# A nanobody against a Chryseolinea DUF3828 protein

The starting design is a nanobody that sets all three of its binding loops, the CDRs, against a largely helical site on a DUF3828 domain-containing protein from Chryseolinea. Structures and outcomes here are computed predictions, and none has been confirmed by experiment.

Target sequence: MKTTVITFAALSLSLTAFVSNPMVTEKTITTATSEQMAERVVSALRESSAEHYASLFPTVSDFHAVMEESAEIYGSSLQDAQSEFERTYHANLLPAVKASFESLLERGKEKGIDWKSIRYVGIELTENTSERFGAVPVTIVFASGAKEYRIKMDRAMVLDGQWKVSQFLKLV

Starting nanobody: QVQLVESGGGLVQVGGSLRLSCVVSGSFFLLFDVGWYRQAPGKRREMVADIDRRGSTAYAGSVKGRFTISRDNAKKTSYLQMNNVKPEDTGVYYCRLEMFQDYWGQGTQVTVSS

The two are predicted to dock like this:
Amino acid sequence: MKTTVITFAALSLSLTAFVSNPMVTEKTITTATSEQMAERVVSALRESSAEHYASLFPTVSDFHAVMEESAEIYGSSLQDAQSEFERTYHANLLPAVKASFESLLERGKEKGIDWKSIRYVGIELTENTSERFGAVPVTIVFASGAKEYRIKMDRAMVLDGQWKVSQFLKLV
Amino acid sequence: QVQLVESGGGLVQVGGSLRLSCVVSGSFFLLFDVGWYRQAPGKRREMVADIDRRGSTAYAGSVKGRFTISRDNAKKTSYLQMNNVKPEDTGVYYCRLEMFQDYWGQGTQVTVSS
Repeated sequence: MKTTVITFAALSLSLTAFVSNPMVTEKTITTATSEQMAERVVSALRESSAEHYASLFPTVSDFHAVMEESAEIYGSSLQDAQSEFERTYHANLLPAVKASFESLLERGKEKGIDWKSIRYVGIELTENTSERFGAVPVTIVFASGAKEYRIKMDRAMVLDGQWKVSQFLKLV
Repeated sequence: QVQLVESGGGLVQVGGSLRLSCVVSGSFFLLFDVGWYRQAPGKRREMVADIDRRGSTAYAGSVKGRFTISRDNAKKTSYLQMNNVKPEDTGVYYCRLEMFQDYWGQGTQVTVSS
């Protein structure tokens, strides 16, 4: 009977490959989605909309899904941990995101940036290896009049193939 | 709130070994990457190593092969094992938890003596 050979090959390949998340790797991330994120950041700045800016960050639901990747480690405390994060997100993290945006707008005004008229120019990504995964330093380039400006974040996150703002932006 | 506490620093002779620990409070440890950074007097803080929530690692070229970063998710702790230390490894070592805003520990001094 040839069951041993078939079982060995089928079990090893199908189970391991099926459980992996091939859609969420640096190798599957396209430049187009990073430019979409950058253009939306510039749009939020042009609108001076903290709500629009905050919507570019990972949501509570996004983070809950990330926590579920470690469900076996959280065990019976998973739901409590998710509830604690949701409270911290709304009480601390989201307000800090909005405050950092307002600070960025004020600093830009001090440098003479006319936010209402800015234009997206481009995105600059640091070359990264596939083994590091996840976080990639990002610089967004925009123009106000004839002058170009740069805002930088040390890390952006990629969740389900979508680039998310995950750090406070700094005017360079 | 989130707190990070480093320990394990001290005096170590050239070629020796030292293990640093970073304990992270709260339930957020598993969500984020942990980084180790160092700052020598008069220099900028530089990355030494990091480890993602799934255990994948990256190292600065100056420490690769000598230092090992690890994490114990159940203990909410990251370790930096420093082997074959050199004088240029002297500095204050910090752990960093990368969230929307960065959280940093207080730092622990490592001094490599000849």

Numbering runs sequentially along each chain, without an antibody scheme. In CDR1, Phe28, Leu30 and Leu31 lie against target helices bearing Phe63, Tyr74 and Phe85. In CDR2, Arg53 and Arg54 pair with target Glu69, and Asp50 with target Arg132. CDR3 places Phe100 in a hydrophobic pocket that includes target Phe57, Leu93 and Phe168.

## CDR2 and the tip of CDR3

What does Arg53Tyr do in CDR2? Predicted affinity is essentially unchanged. Tyrosine keeps arginine's contact with target Val66 but gives up the salt bridge to Glu69, which suggests that this charge pair is dispensable. The starting design remains the current lead.

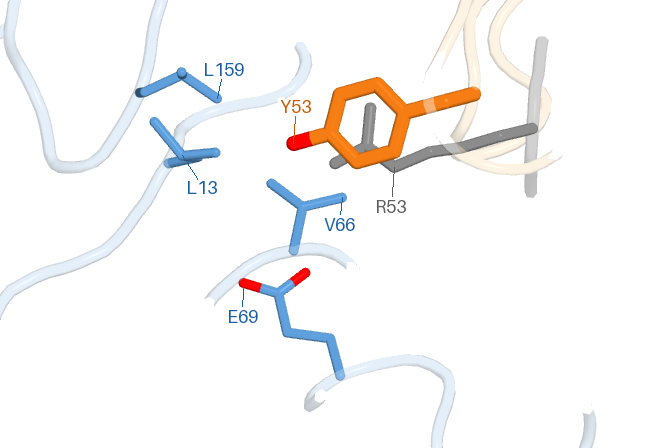
Arg53Tyr near target Val66, Glu69 and Leu159, with the old side chain gray, the new one orange and target residues blue. Each close-up shows one of several predicted models, with close polar atoms joined by dashes; a bond that most other predictions lack is treated as absent in the text.

How do Asp52Ser in CDR2 and Met99Gly in CDR3 fare together? The design is predicted to bind more tightly. Asp52 had no steady partner, while serine grazes target Arg132 and Phe133. Glycine trades methionine's contact with target Leu93 for a backbone hydrogen bond to Arg155, and as the nanobody resettles, Phe100 gains one to target Gln167. A more flexible loop may help, though neither mutation is tested alone. Both enter the current lead.

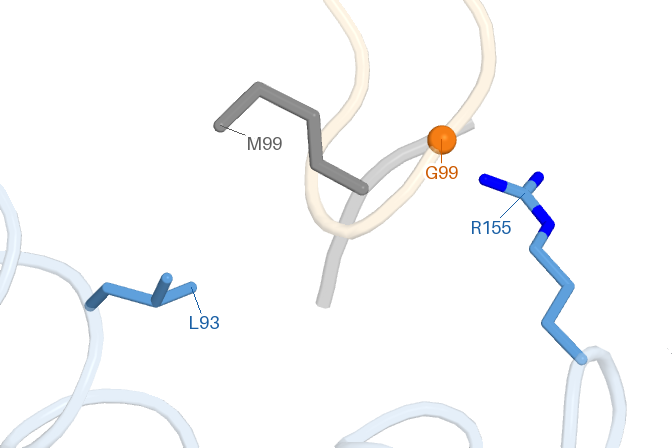
Met99Gly with target Leu93 and Arg155.

What happens when Arg53Tyr accompanies Phe100Val in CDR3? Predicted affinity is much lower. Tyr53 exchanges the bridge to target Glu69 for contact with Val66 and Met157. Valine still reaches target Leu93, but meets Phe57 and Phe168 in place of Phe63 and Phe85. The binder moves, and its Ser27 loses hydrogen bonds to target Tyr74 and Glu84. The smaller pocket residue is a plausible cause, although this round cannot separate the two mutations.

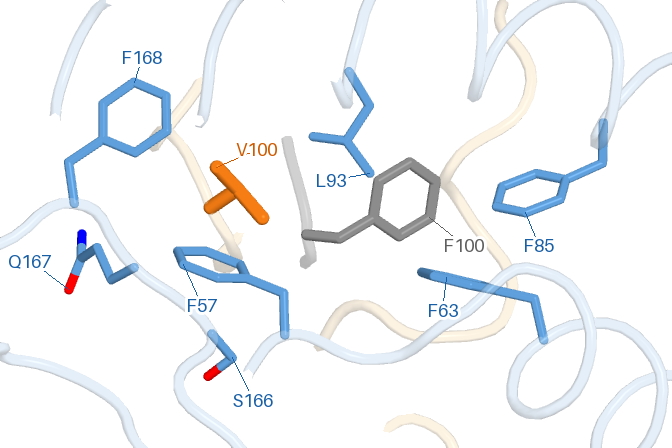
Phe100Val among target Phe57, Phe63, Phe85, Leu93 and Phe168.

And if Arg53Tyr comes with Ser56Gly and Ala58Ile, all in CDR2? This combination is predicted to bind more weakly. Ile58 rests against target Phe133, where alanine only brushed Glu131. However, glycine loses serine's hydrogen bond to the target's Glu131 backbone, and tyrosine gives up Glu69 for only glancing contacts. Binder Ser27 again loses its hydrogen bonds, so the new packing may not repay the rearrangement.

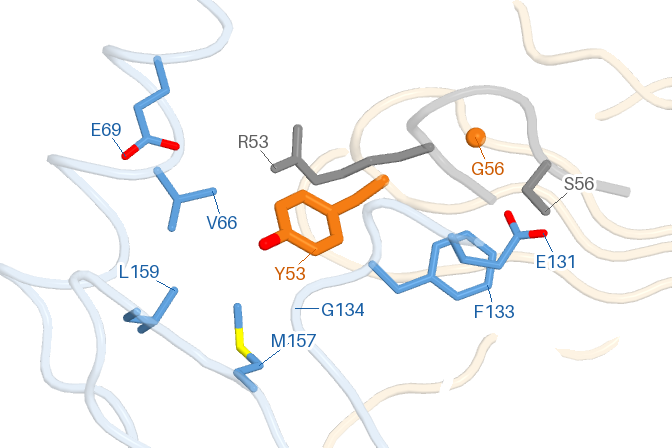
Arg53Tyr and Ser56Gly with target Val66, Glu69, Glu131 and Phe133.

What does Phe100Val do alone? It is computed to be unfavorable. Valine keeps target Phe63, Leu93 and the backbone bond to Gln167, and swaps Phe85 for Phe57 and Phe133. Plenty of contact remains, but a small branched side chain probably fills this aromatic pocket less well than a ring. The current lead keeps Phe100.

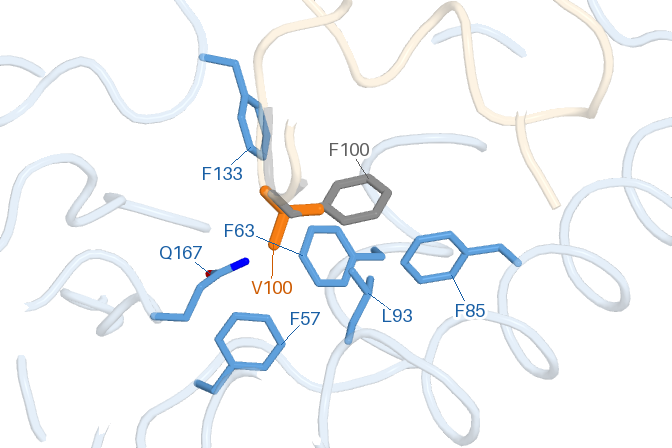
Phe100Val with target Phe57, Phe63, Phe85, Leu93, Phe133 and Gln167.

## CDR1 and the surface around target Arg155

Where do Leu30Phe, Ser52Arg and Gly99Pro, one in each loop, take the design? It is predicted to bind far more weakly. Phe30 keeps target Ile73 and Tyr74 but loses Ser70, and Arg52 lies against the like-charged target Arg132. Proline lacks glycine's backbone bond to target Arg155, and neighboring Phe100 loses its bond to Gln167. A stiffened CDR3 could be responsible, as could the added bulk or charge.

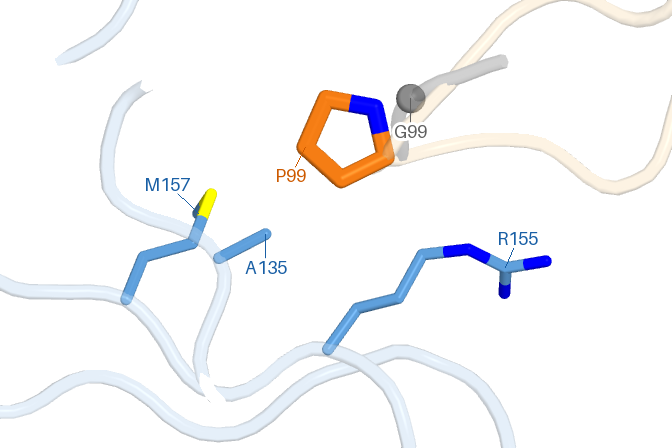
Gly99Pro beside target Ala135, Arg155 and Met157.

What about Phe28Arg in CDR1, with Glu98Ser and Gly99Leu in CDR3? Predicted affinity is lower. Of the ring's contacts with target Glu84, Phe85 and Thr88, arginine retains only Phe85. Ser98 replaces a salt bridge to target Arg132 with a hydrogen bond to Gln167, and Leu99 reaches Phe63 but loses the backbone bond to Arg155. Both rounds that replace Gly99 lose that bond, though other mutations cloud each comparison.

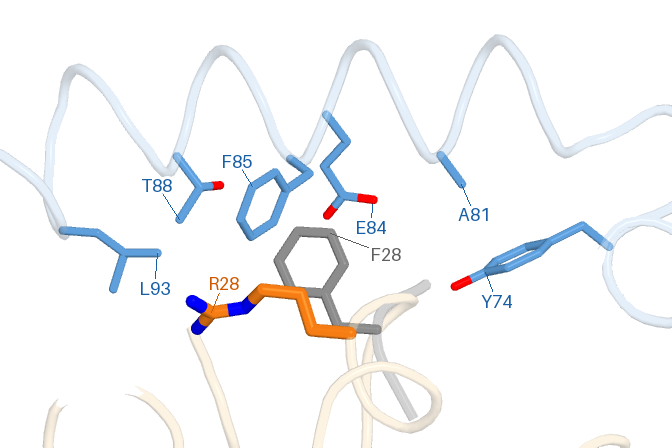
Phe28Arg near target Glu84, Phe85 and Thr88.

How does the interface respond to Leu30Val in CDR1? The mutation is computed to be favorable. Valine keeps target Ser70 and Tyr74 while releasing Ile73. Elsewhere, binder Phe28 gains target Met67 and Arg53 regains Val66, although Ser27 loses its bond to Glu84. The shorter side chain may let the loop sit more snugly against the helices. Val30 joins the current lead.

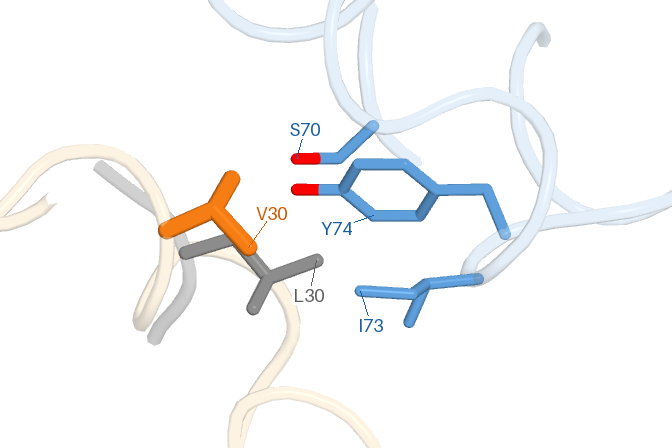
Leu30Val with target Ser70, Ile73 and Tyr74.

What follows from Arg53Tyr and Ser56Gly in CDR2, this time with Glu98Ile in CDR3? Predicted affinity is higher, and all three are carried forward. Tyrosine gives up target Glu69 but now nestles among Val66, Gly134, Ala135 and Met157, while Gly56 loses the bond to Glu131. Where glutamate only skimmed target Arg132 and Arg155, isoleucine lies along Arg155 and bonds to it through the backbone.

In the adjusted orientation, binder Leu31 and Asp33 also engage target Arg155, whose long side chain offers nonpolar surface as well as charge. The same two CDR2 mutations fared worse alongside Ile58, before Val30 was present, so context appears to matter and no single mutation can take the credit.

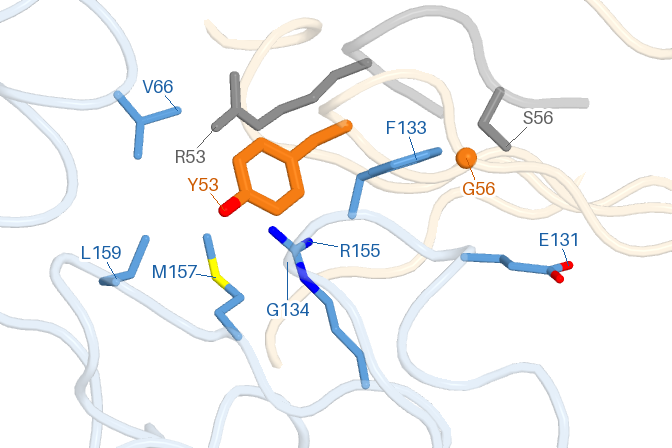
Arg53Tyr and Ser56Gly with target Val66, Glu131, Gly134 and Met157.

## The helical face and the Glu69 edge

What is the effect of Phe28Lys and Phe32Glu in CDR1? The design is predicted to bind much more weakly. Lysine forms a salt bridge with target Glu84 and still touches Phe85, but loses phenylalanine's contact with Met67. Position 32 only grazes target Arg155 before and after. A new charge pair seems a poor exchange for aromatic packing, though Glu32 might also disturb the loop itself.

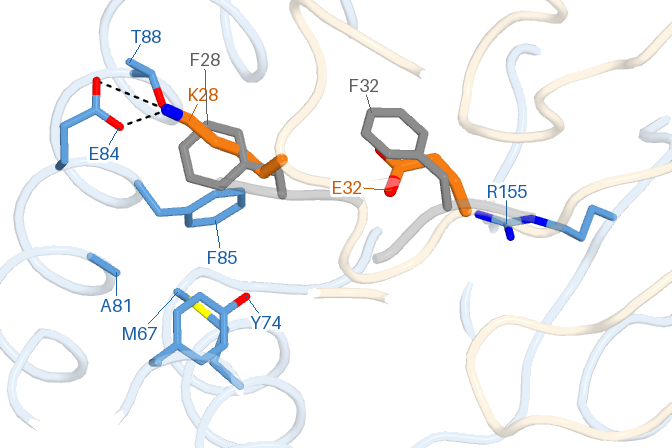
Phe28Lys and Phe32Glu with target Met67, Glu84, Phe85 and Arg155.

How does Leu31Trp in CDR1 combine with the reversion Tyr53Arg? The pair is computed to be strongly unfavorable. Tryptophan keeps target Phe63 and Val66 and reaches Met157 and Leu159, but loses Met67, Phe85 and the backbone bond to Arg155. Arg53 retains only Met157 from tyrosine's patch. The large indole may crowd a space that fits leucine, but the reversion could share the blame.

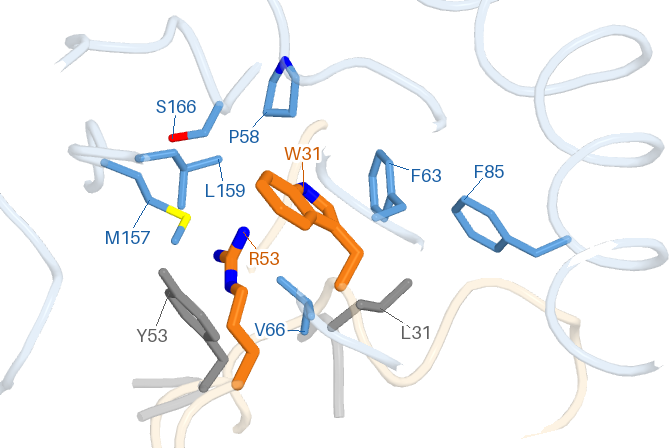
Leu31Trp among target Phe63, Val66, Phe85, Met157 and Leu159.

What does the charge reversal Arg54Glu do in CDR2? Predicted affinity is far lower. Arginine paired with target Glu69 and leaned on Phe133, whereas glutamate finds no lasting partner and would likely be repelled by Glu69. The binder shifts, and its Phe28 loses target Met67 and Glu84. This single mutation points to Arg54 as an anchor.

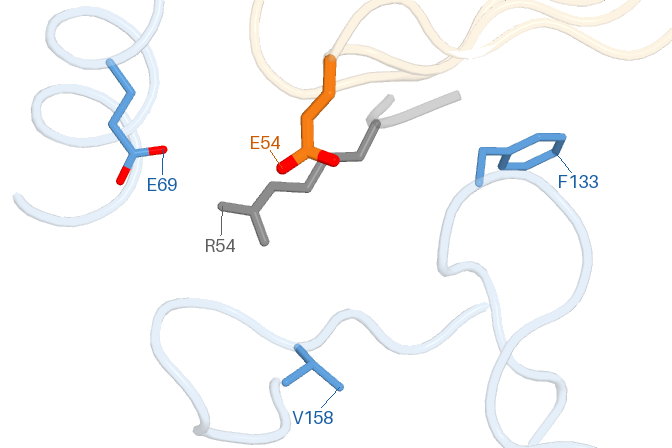
Arg54Glu with target Glu69, Phe133 and Val158.

What comes of Phe28Arg in CDR1 with Ser52Val and Arg54Val in CDR2? The variant is predicted to bind far more weakly, and its placement is too uncertain to read new contacts. It removes the ring against target Met67 and Phe85, the hydroxyl available to the Arg132 backbone, and the charge facing Glu69. Losing these together plausibly leaves the binder poorly anchored.

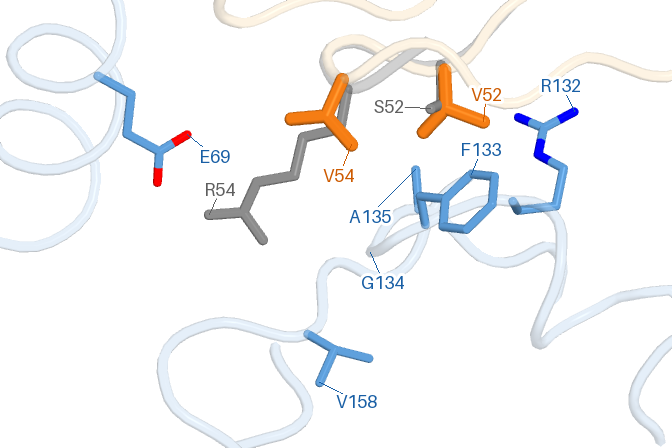
Arg54Val and Ser52Val laid onto the earlier design's pose, near target Glu69, Arg132 and Phe133.

## The CDR3 pocket and nearby strands

How do Phe32Tyr, Tyr53Phe and Phe100Val, spread across the loops, turn out? Predicted affinity is sharply lower. Tyr32 loses even the faint contact with target Arg155, and Phe53 keeps Val66 and Met157 but not Gly134 or Ala135. In the current lead, Phe100 reaches target Pro58, Phe63, Tyr89 and Val97, all of which valine misses. This fits valine's earlier showing, though the other mutations may contribute.

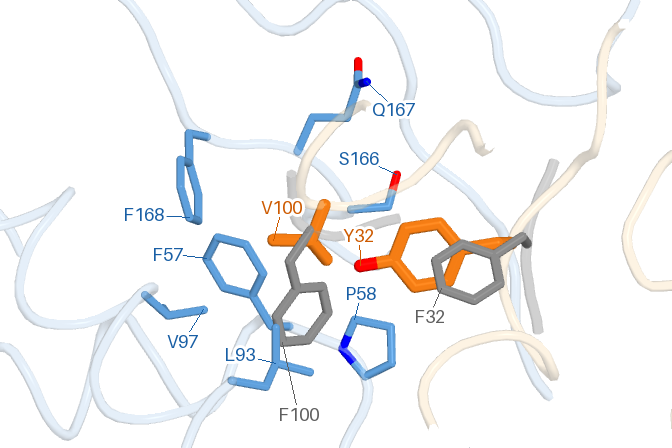
Phe100Val and Phe32Tyr with target Phe57, Pro58, Leu93, Val97 and Phe168.

What about Asp33Glu, Tyr53Ile and Phe100Leu, again one per loop? Together they are computed to be highly unfavorable. Glu33 preserves the salt bridge to target Arg155, but Ile53 only skims Val66 and Met157. Leu100 holds target Phe57, Leu93 and Ser166 while losing the rest of the pocket and the backbone bond to Phe168. Hydrophobicity alone may not replace the shape of these rings.

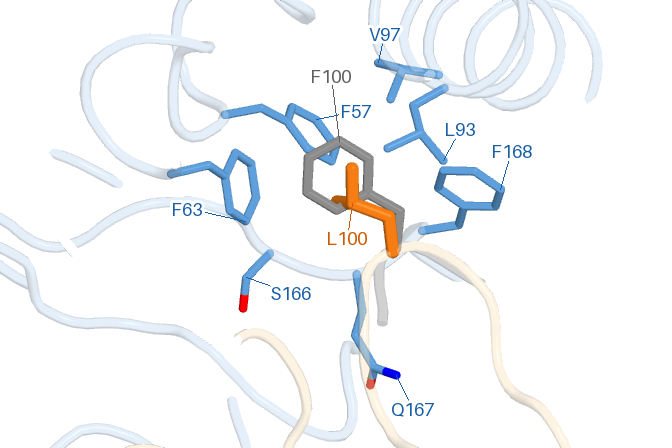
Phe100Leu among target Phe57, Phe63, Leu93, Ser166 and Phe168.

What happens with Arg96Ser at the base of CDR3? The design is predicted to bind more weakly. Serine cannot maintain arginine's salt bridge to target Asp154. Backbone bonds from binder Leu31 to target Arg155 and from Phe100 to Phe168 also disappear, so the arginine may help position the loops.

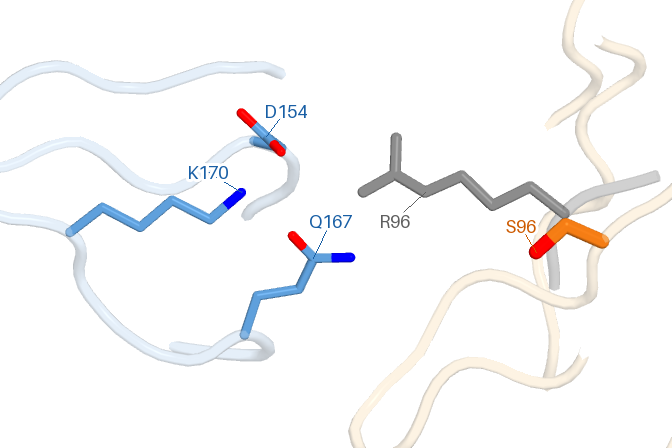
Arg96Ser near target Asp154, Gln167 and Lys170.

And what does Tyr53His do in CDR2? Predicted affinity is lower. Histidine only brushes target Val66, Met157 and Leu159 and no longer reaches Gly134 or Ala135, and the same Leu31 and Phe100 backbone bonds are lost. Its smaller, more polar ring probably covers this mostly nonpolar patch less well.

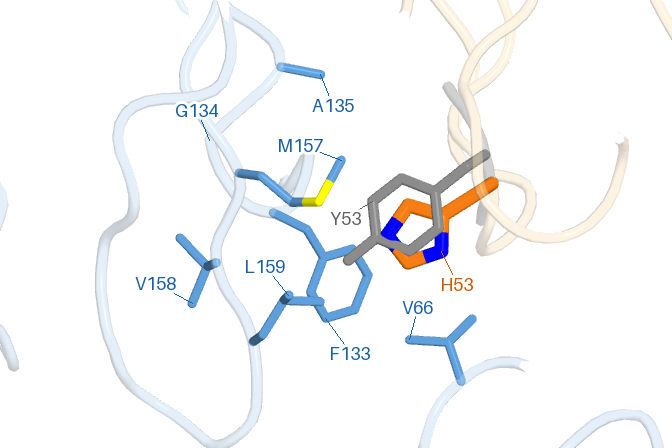
Tyr53His with target Val66, Gly134, Ala135, Met157 and Leu159.

## What this target asks of a binder

The best design overall carries Leu30Val, Asp52Ser, Arg53Tyr, Ser56Gly, Glu98Ile and Met99Gly. It is predicted to bind much more tightly than the start, with a confidently modelled interface.

Final nanobody: QVQLVESGGGLVQVGGSLRLSCVVSGSFFVLFDVGWYRQAPGKRREMVADISYRGGTAYAGSVKGRFTISRDNAKKTSYLQMNNVKPEDTGVYYCRLIGFQDYWGQGTQVTVSS

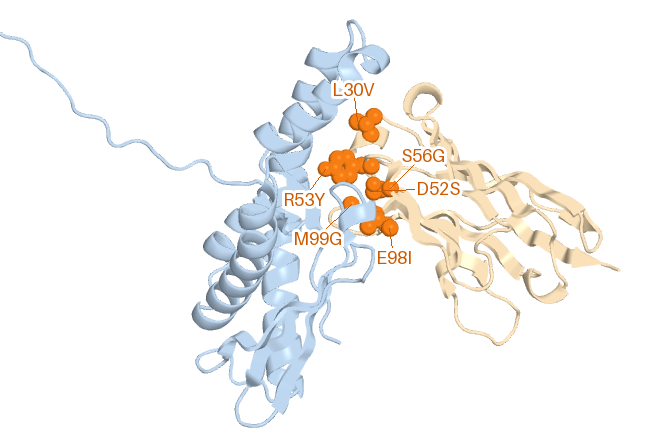
The whole final complex, with the target pale blue, the binder pale orange and side chains that differ from the start as orange spheres.

The predictions favor a hydrophobic center shaped to the site. Binder Phe100 fills the aromatic pocket, Phe28 and Leu31 cover the helices around target Met67 and Phe85, and a compact Val30 sits by Tyr74. Tyr53 suits the patch at target Val66 and Met157 in this setting, although it brought no gain in the starting design.

Around that center, they favor positive charge at binder positions 54 and 96, facing target Glu69 and Asp154. Binder Asp33 and Asp50 pair with target Arg155 and Arg132, though their importance is not isolated. Small Ser52, Gly56 and Gly99 and nonpolar Ile98 are supported only in combination.

The clearest things to avoid are valine at binder position 100, negative charge at 54, loss of Arg96 and histidine in place of Tyr53. With less certainty, the predictions also disfavor charge at 28, large rings at 30 or 31, and proline or leucine at 99.